# Variants of a minibinder against HslV

The target was the ATP-dependent protease subunit HslV from Syntrophobacter fumaroxidans.

Target sequence: MGETVVHGTTVLAIKKDGKVVMAGDGQVTMGDTVVKHQAKKVRKMYHDRILTGFSGSTADAFTLFERLEGKLEQYNGNLKRAAVELAKDWRMDRALRRLEALLVAADRNDCFILSGTGDVIEPDDGLAAVGSGAPYALAAARALIRHTGMSIREIAEEAMNIAASICIYTNREFTFEEL

Starting binder sequence: HKTPLELLHDFLGSDTFRNFDEAMQRLRRRLARESAGASDGVRQQVFINWAEDFFERFYDLFEEFMAQQ

All structures and effects on binding were computed with a predictive model, and none was measured.

## Helices 1 and 2 against the target's helices

P4K produced weaker predicted binding than the starting design. In binder helix 1, P4 had rested against target H147 and T148. The lysine mutant could not be placed reliably on the target, so its contacts offered no explanation, and the starting design remained the current lead.

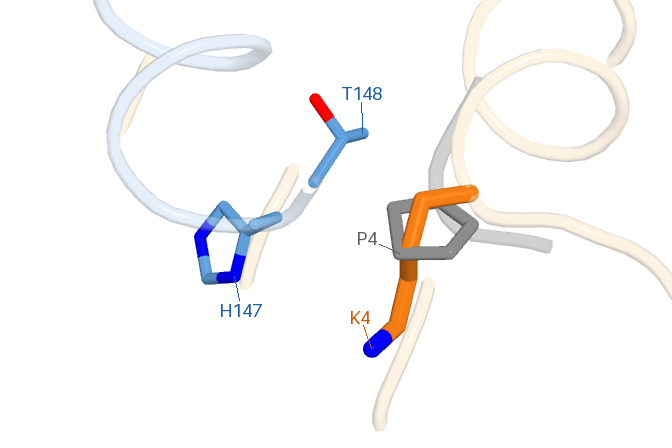
P4K beside target H147 and T148, with the old side chain in gray, the new one in orange and target residues in blue. Each close-up shows one of several predicted models, with close polar atoms joined by dashes; the text goes by what most predictions agree on, which may be fewer bonds.

The result for D21V was, in short, likely no change in binding. D21, in binder helix 2, had lain against target Y136 and hydrogen-bonded to it, whereas valine only grazed target I166. Binder L8, H9 and F17 also lost some packing, but binder F47 and A51 gained contact with target P135, which may have offset the losses. The change was not kept.

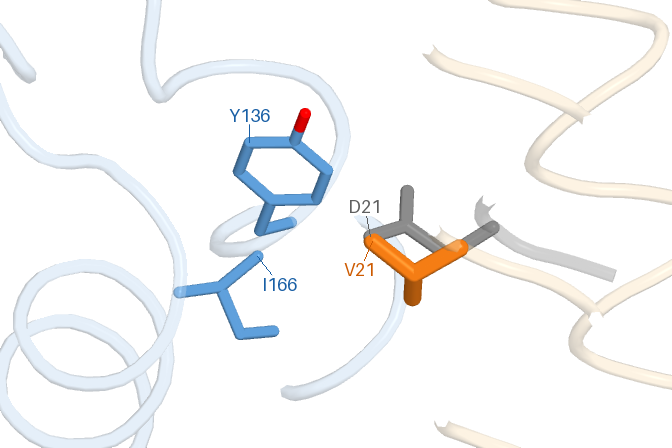
D21V with target Y136 and I166.

## The N-terminal part of helix 3

In terms of predicted binding, G41Y was neither a gain nor a loss relative to the current lead. Tyrosine settled against target loop residue T117, which glycine had scarcely reached, while binder Q44 lost its hydrogen bond to target S115. The two effects may have cancelled, and glycine was retained.

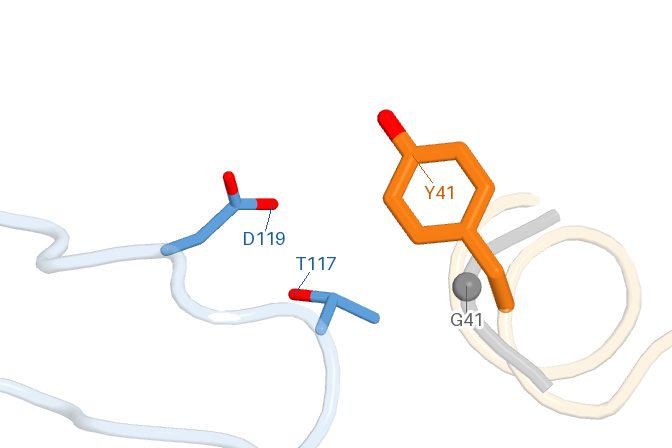
G41Y near target T117 and D119.

D40I gave much tighter binding in the model. Aspartate had made only glancing contact with target R97, whereas isoleucine lay against target R98 and E100. Nearby, binder R43 gained contact with target V5, and binder Q44 exchanged its hydrogen bond to target S115 for one to the backbone of A101, while also meeting target L102. Removing a negative charge near E100 may have let this end of the helix sit more favorably. The mutant became the current lead.

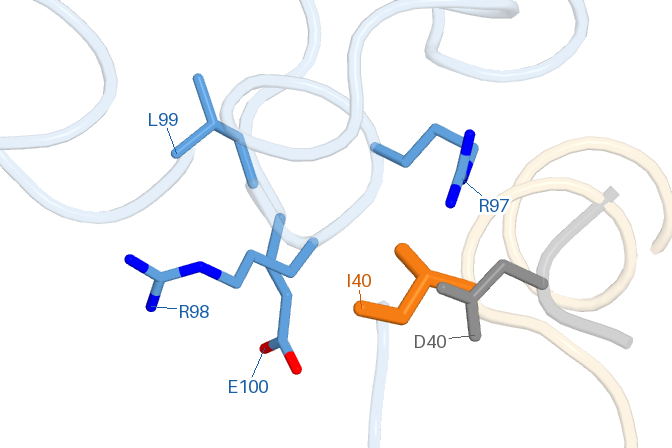
D40I alongside target R97, R98, L99 and E100.

## Polar side chains across the interface

For H9L, the short answer was likely worse binding, and the change was dropped. H9, in binder helix 1, had hydrogen-bonded to target E158 and contacted target I162. Leucine preserved the nonpolar contact but could not form the hydrogen bond, which suggested that the polar interaction was a useful part of the histidine's role.

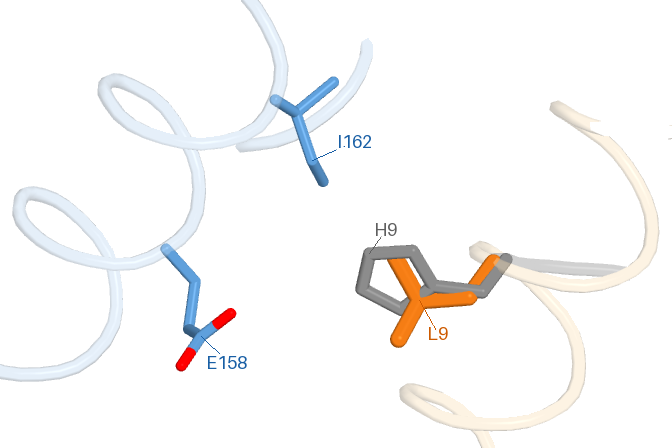
H9L with target E158 and I162.

In modelled binding, Q44V was a large step backward from the current lead. From binder helix 3, glutamine had hydrogen-bonded to the target backbone at A101 and G116 and touched target V5 and L102. Valine kept only the L102 contact. The site probably required both the reach of glutamine and its terminal amide, which can pair with exposed backbone groups. Q44 was retained.

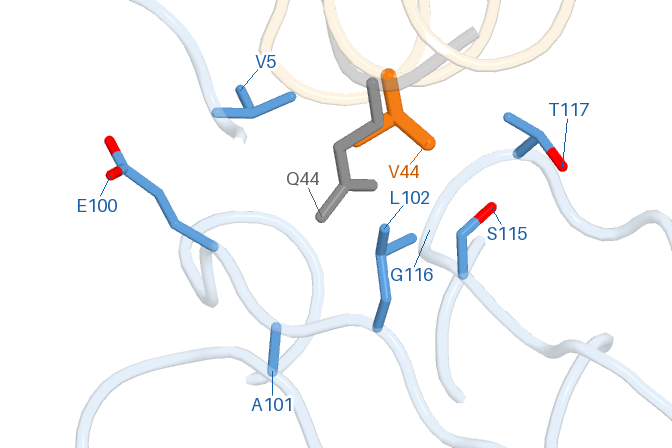
Q44V among target residues including V5, A101, L102 and G116.

Q45S left predicted binding unaltered and was not adopted. Although adjacent to binder Q44, this glutamine had merely brushed target T117 and D119, and serine still brushed T117. Shortening the side chain apparently gave up little.

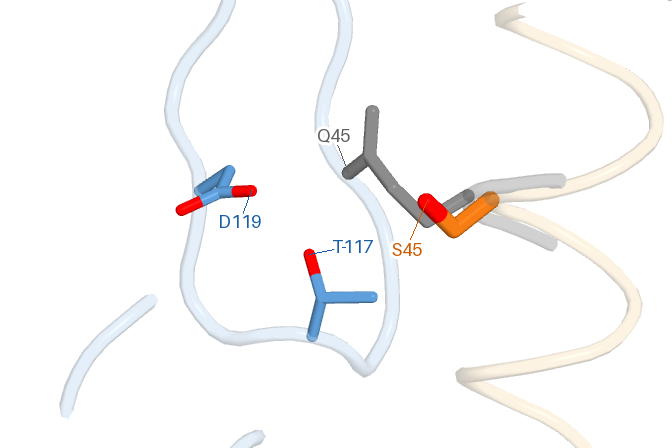
Q45S near target T117 and D119.

D21S, in brief, likely worsened binding. Serine made no persistent contact with the target, so helix 2 lost the aspartate's hydrogen bond and packing with target Y136, and binder F17 lost contact with the same ring. Valine had shed these interactions without a net penalty, but in an earlier background and with gains elsewhere that serine lacked. Aspartate stayed in place.

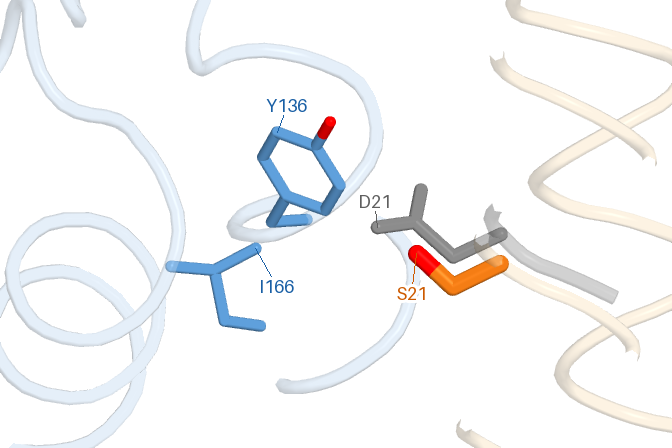
D21S with target Y136 and I166.

## The target's helical face

With respect to predicted binding, L8D fell far behind the current lead and was discarded. L8, in binder helix 1, had occupied a nonpolar patch formed by target A140, L144 and I162. No dependable bound arrangement emerged for the mutant. A plausible reason was the cost of stripping water from a carboxylate and burying it among side chains unable to balance its charge.

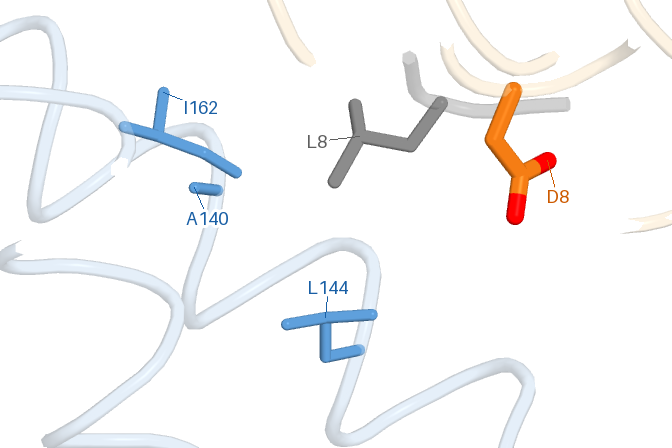
L8D, overlaid on the earlier design's pose, with target A140, L144 and I162.

What D21T produced was weaker computed binding. Threonine made only marginal contact with target I166, and neither it nor binder F17 engaged target Y136. Binder P4 also lost target T148, and binder Q44 lost target L102. As with serine, a short hydroxyl side chain did not reproduce the aspartate's interactions, and no new packing appeared elsewhere. The current lead was unchanged.

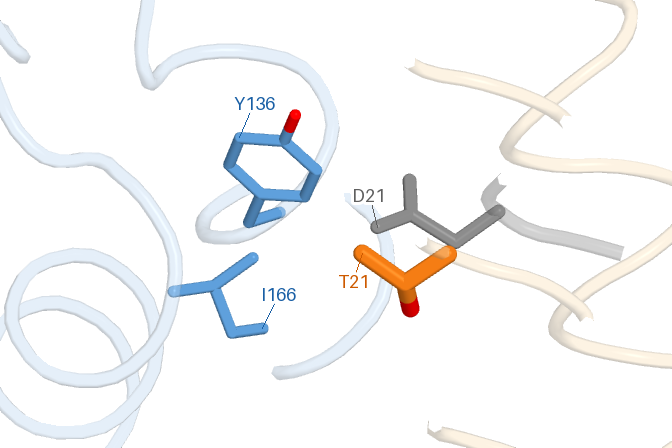
D21T beside target Y136 and I166.

The summary for A51V was likely much better binding. Alanine, in the middle of binder helix 3, had made no sustained contact with the target. Valine reached target A134 and P135, and binder F47 gained contact with target G131, although binder P4 lost T148. The branched nonpolar side chain probably filled space that alanine had left empty. The change was carried forward, making D40I/A51V the current lead.

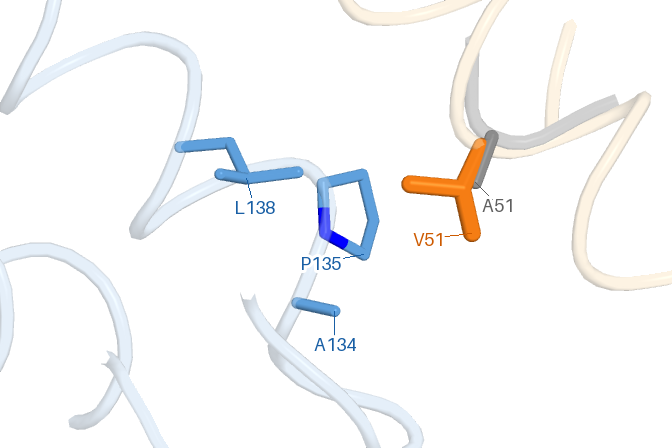
A51V facing target A134, P135 and L138.

In expected binding, D21N was level with the current lead and was not taken up. Asparagine, which is close to aspartate in shape, preserved both the hydrogen bond and the packing with target Y136. Geometry and hydrogen bonding therefore seemed to matter more here than negative charge.

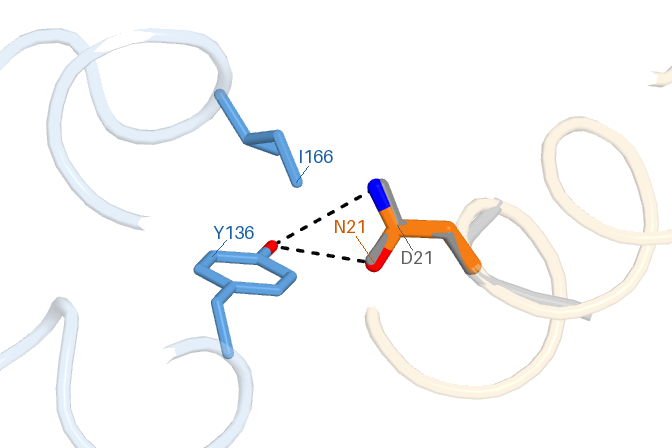
D21N with target Y136 and I166.

F55A yielded tighter predicted binding. In binder helix 3, phenylalanine had contacted target L138, A139 and R142, and alanine retained L138 and A139. Target R142 also lost contact with binder Y59 but formed a salt bridge with binder E52. In addition, binder F54 reached target A139, and binder Q44 met target S115. The bulky ring may have obstructed the charge pair and a closer fit of its neighbors. D40I/A51V/F55A became the current lead.

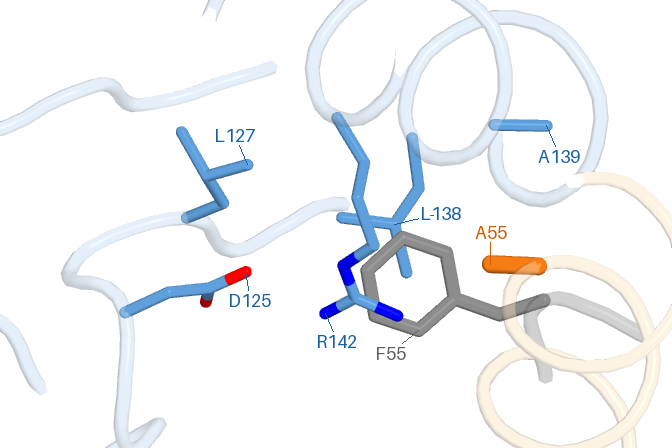
F55A with target residues including L138, A139 and R142.

For L5K, the result was likely no change in binding. Lysine, in binder helix 1, maintained the leucine's contacts with target L144 and E158, presumably through its aliphatic stem, and added a salt bridge to E158. Such a pair may only repay the cost of partly desolvating its charges. Leucine was kept.

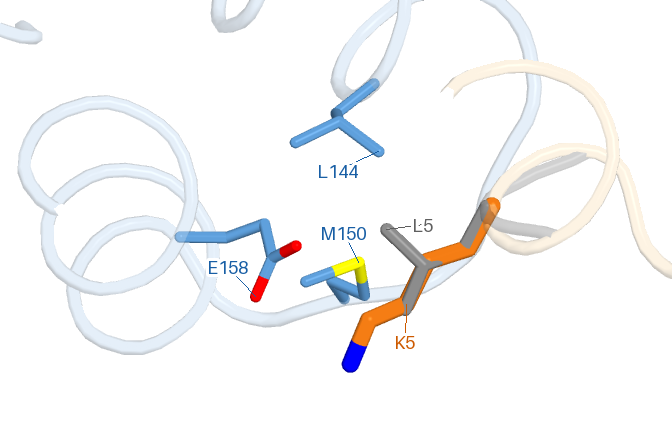
L5K near target L144, M150 and E158.

## Helix 3 and the target backbone

In terms of computed binding, F47Y neither improved on the current lead nor fell behind it. Tyrosine lay against target G131 as phenylalanine had, and added a hydrogen bond to its backbone. That bond may simply have replaced similar ones to water, and the change was not retained.

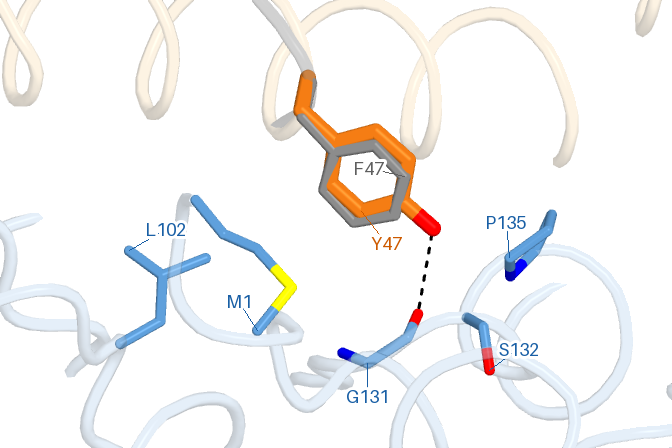
F47Y with target residues including G131, S132 and P135.

I40N left modelled binding essentially unaltered, and isoleucine stayed. Packing against target R98 and E100 gave way to a hydrogen bond with the backbone of R98. Since two chemically different neutral residues served about equally, the earlier gain from D40I may have owed more to removing aspartate than to adding a hydrophobic group.

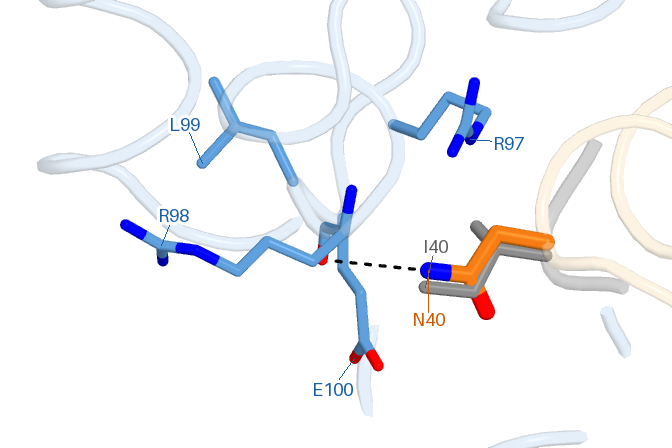
I40N alongside target R97, R98, L99 and E100.

## The interface as a whole

The best design overall was D40I/A51V/F55A, which had a confidently modelled interface and was predicted to bind far better than the starting design.

Final binder sequence: HKTPLELLHDFLGSDTFRNFDEAMQRLRRRLARESAGASIGVRQQVFINWVEDFAERFYDLFEEFMAQQ

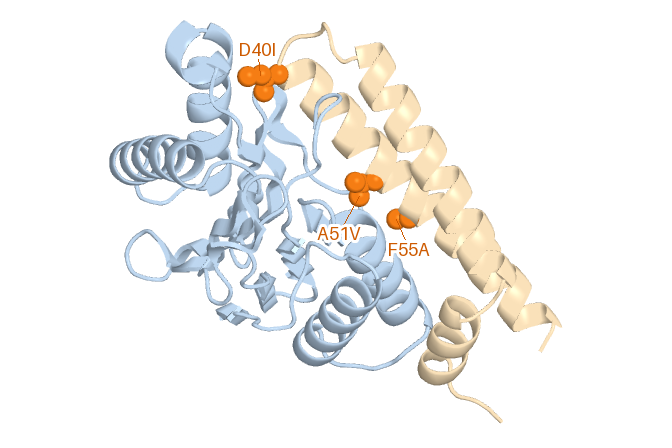
The final complex, with the target in pale blue, the binder in pale orange and the side chains changed by D40I/A51V/F55A as orange spheres.

The predictions favored a binder that covered the target's helical face with nonpolar side chains of suitable size. Binder L8 occupied the patch at target A140, L144 and I162, where aspartate was strongly disfavored. Valine was preferred to alanine at binder position 51, opposite target A134 and P135, yet alanine was preferred to phenylalanine at position 55, where it accompanied a salt bridge from binder E52 to target R142. Binder F17, W50, F54, F58, Y59 and F62 supplied further aromatic packing, although none was varied.

The favored polar residues were binder Q44, bonded to the target backbone at A101 and G116, binder H9, paired with target E158, and aspartate or asparagine at binder position 21, against target Y136. Position 40 did well with a neutral residue, either isoleucine or asparagine. Binder positions 5, 41, 45 and 47 tolerated the changes tried, and an added salt bridge or hydrogen bond did not by itself ensure a gain. The predictions argued against aspartate at binder positions 8 and 40, lysine in place of P4, serine or threonine at position 21, and nonpolar replacements that sacrificed the hydrogen bonds of H9 or Q44.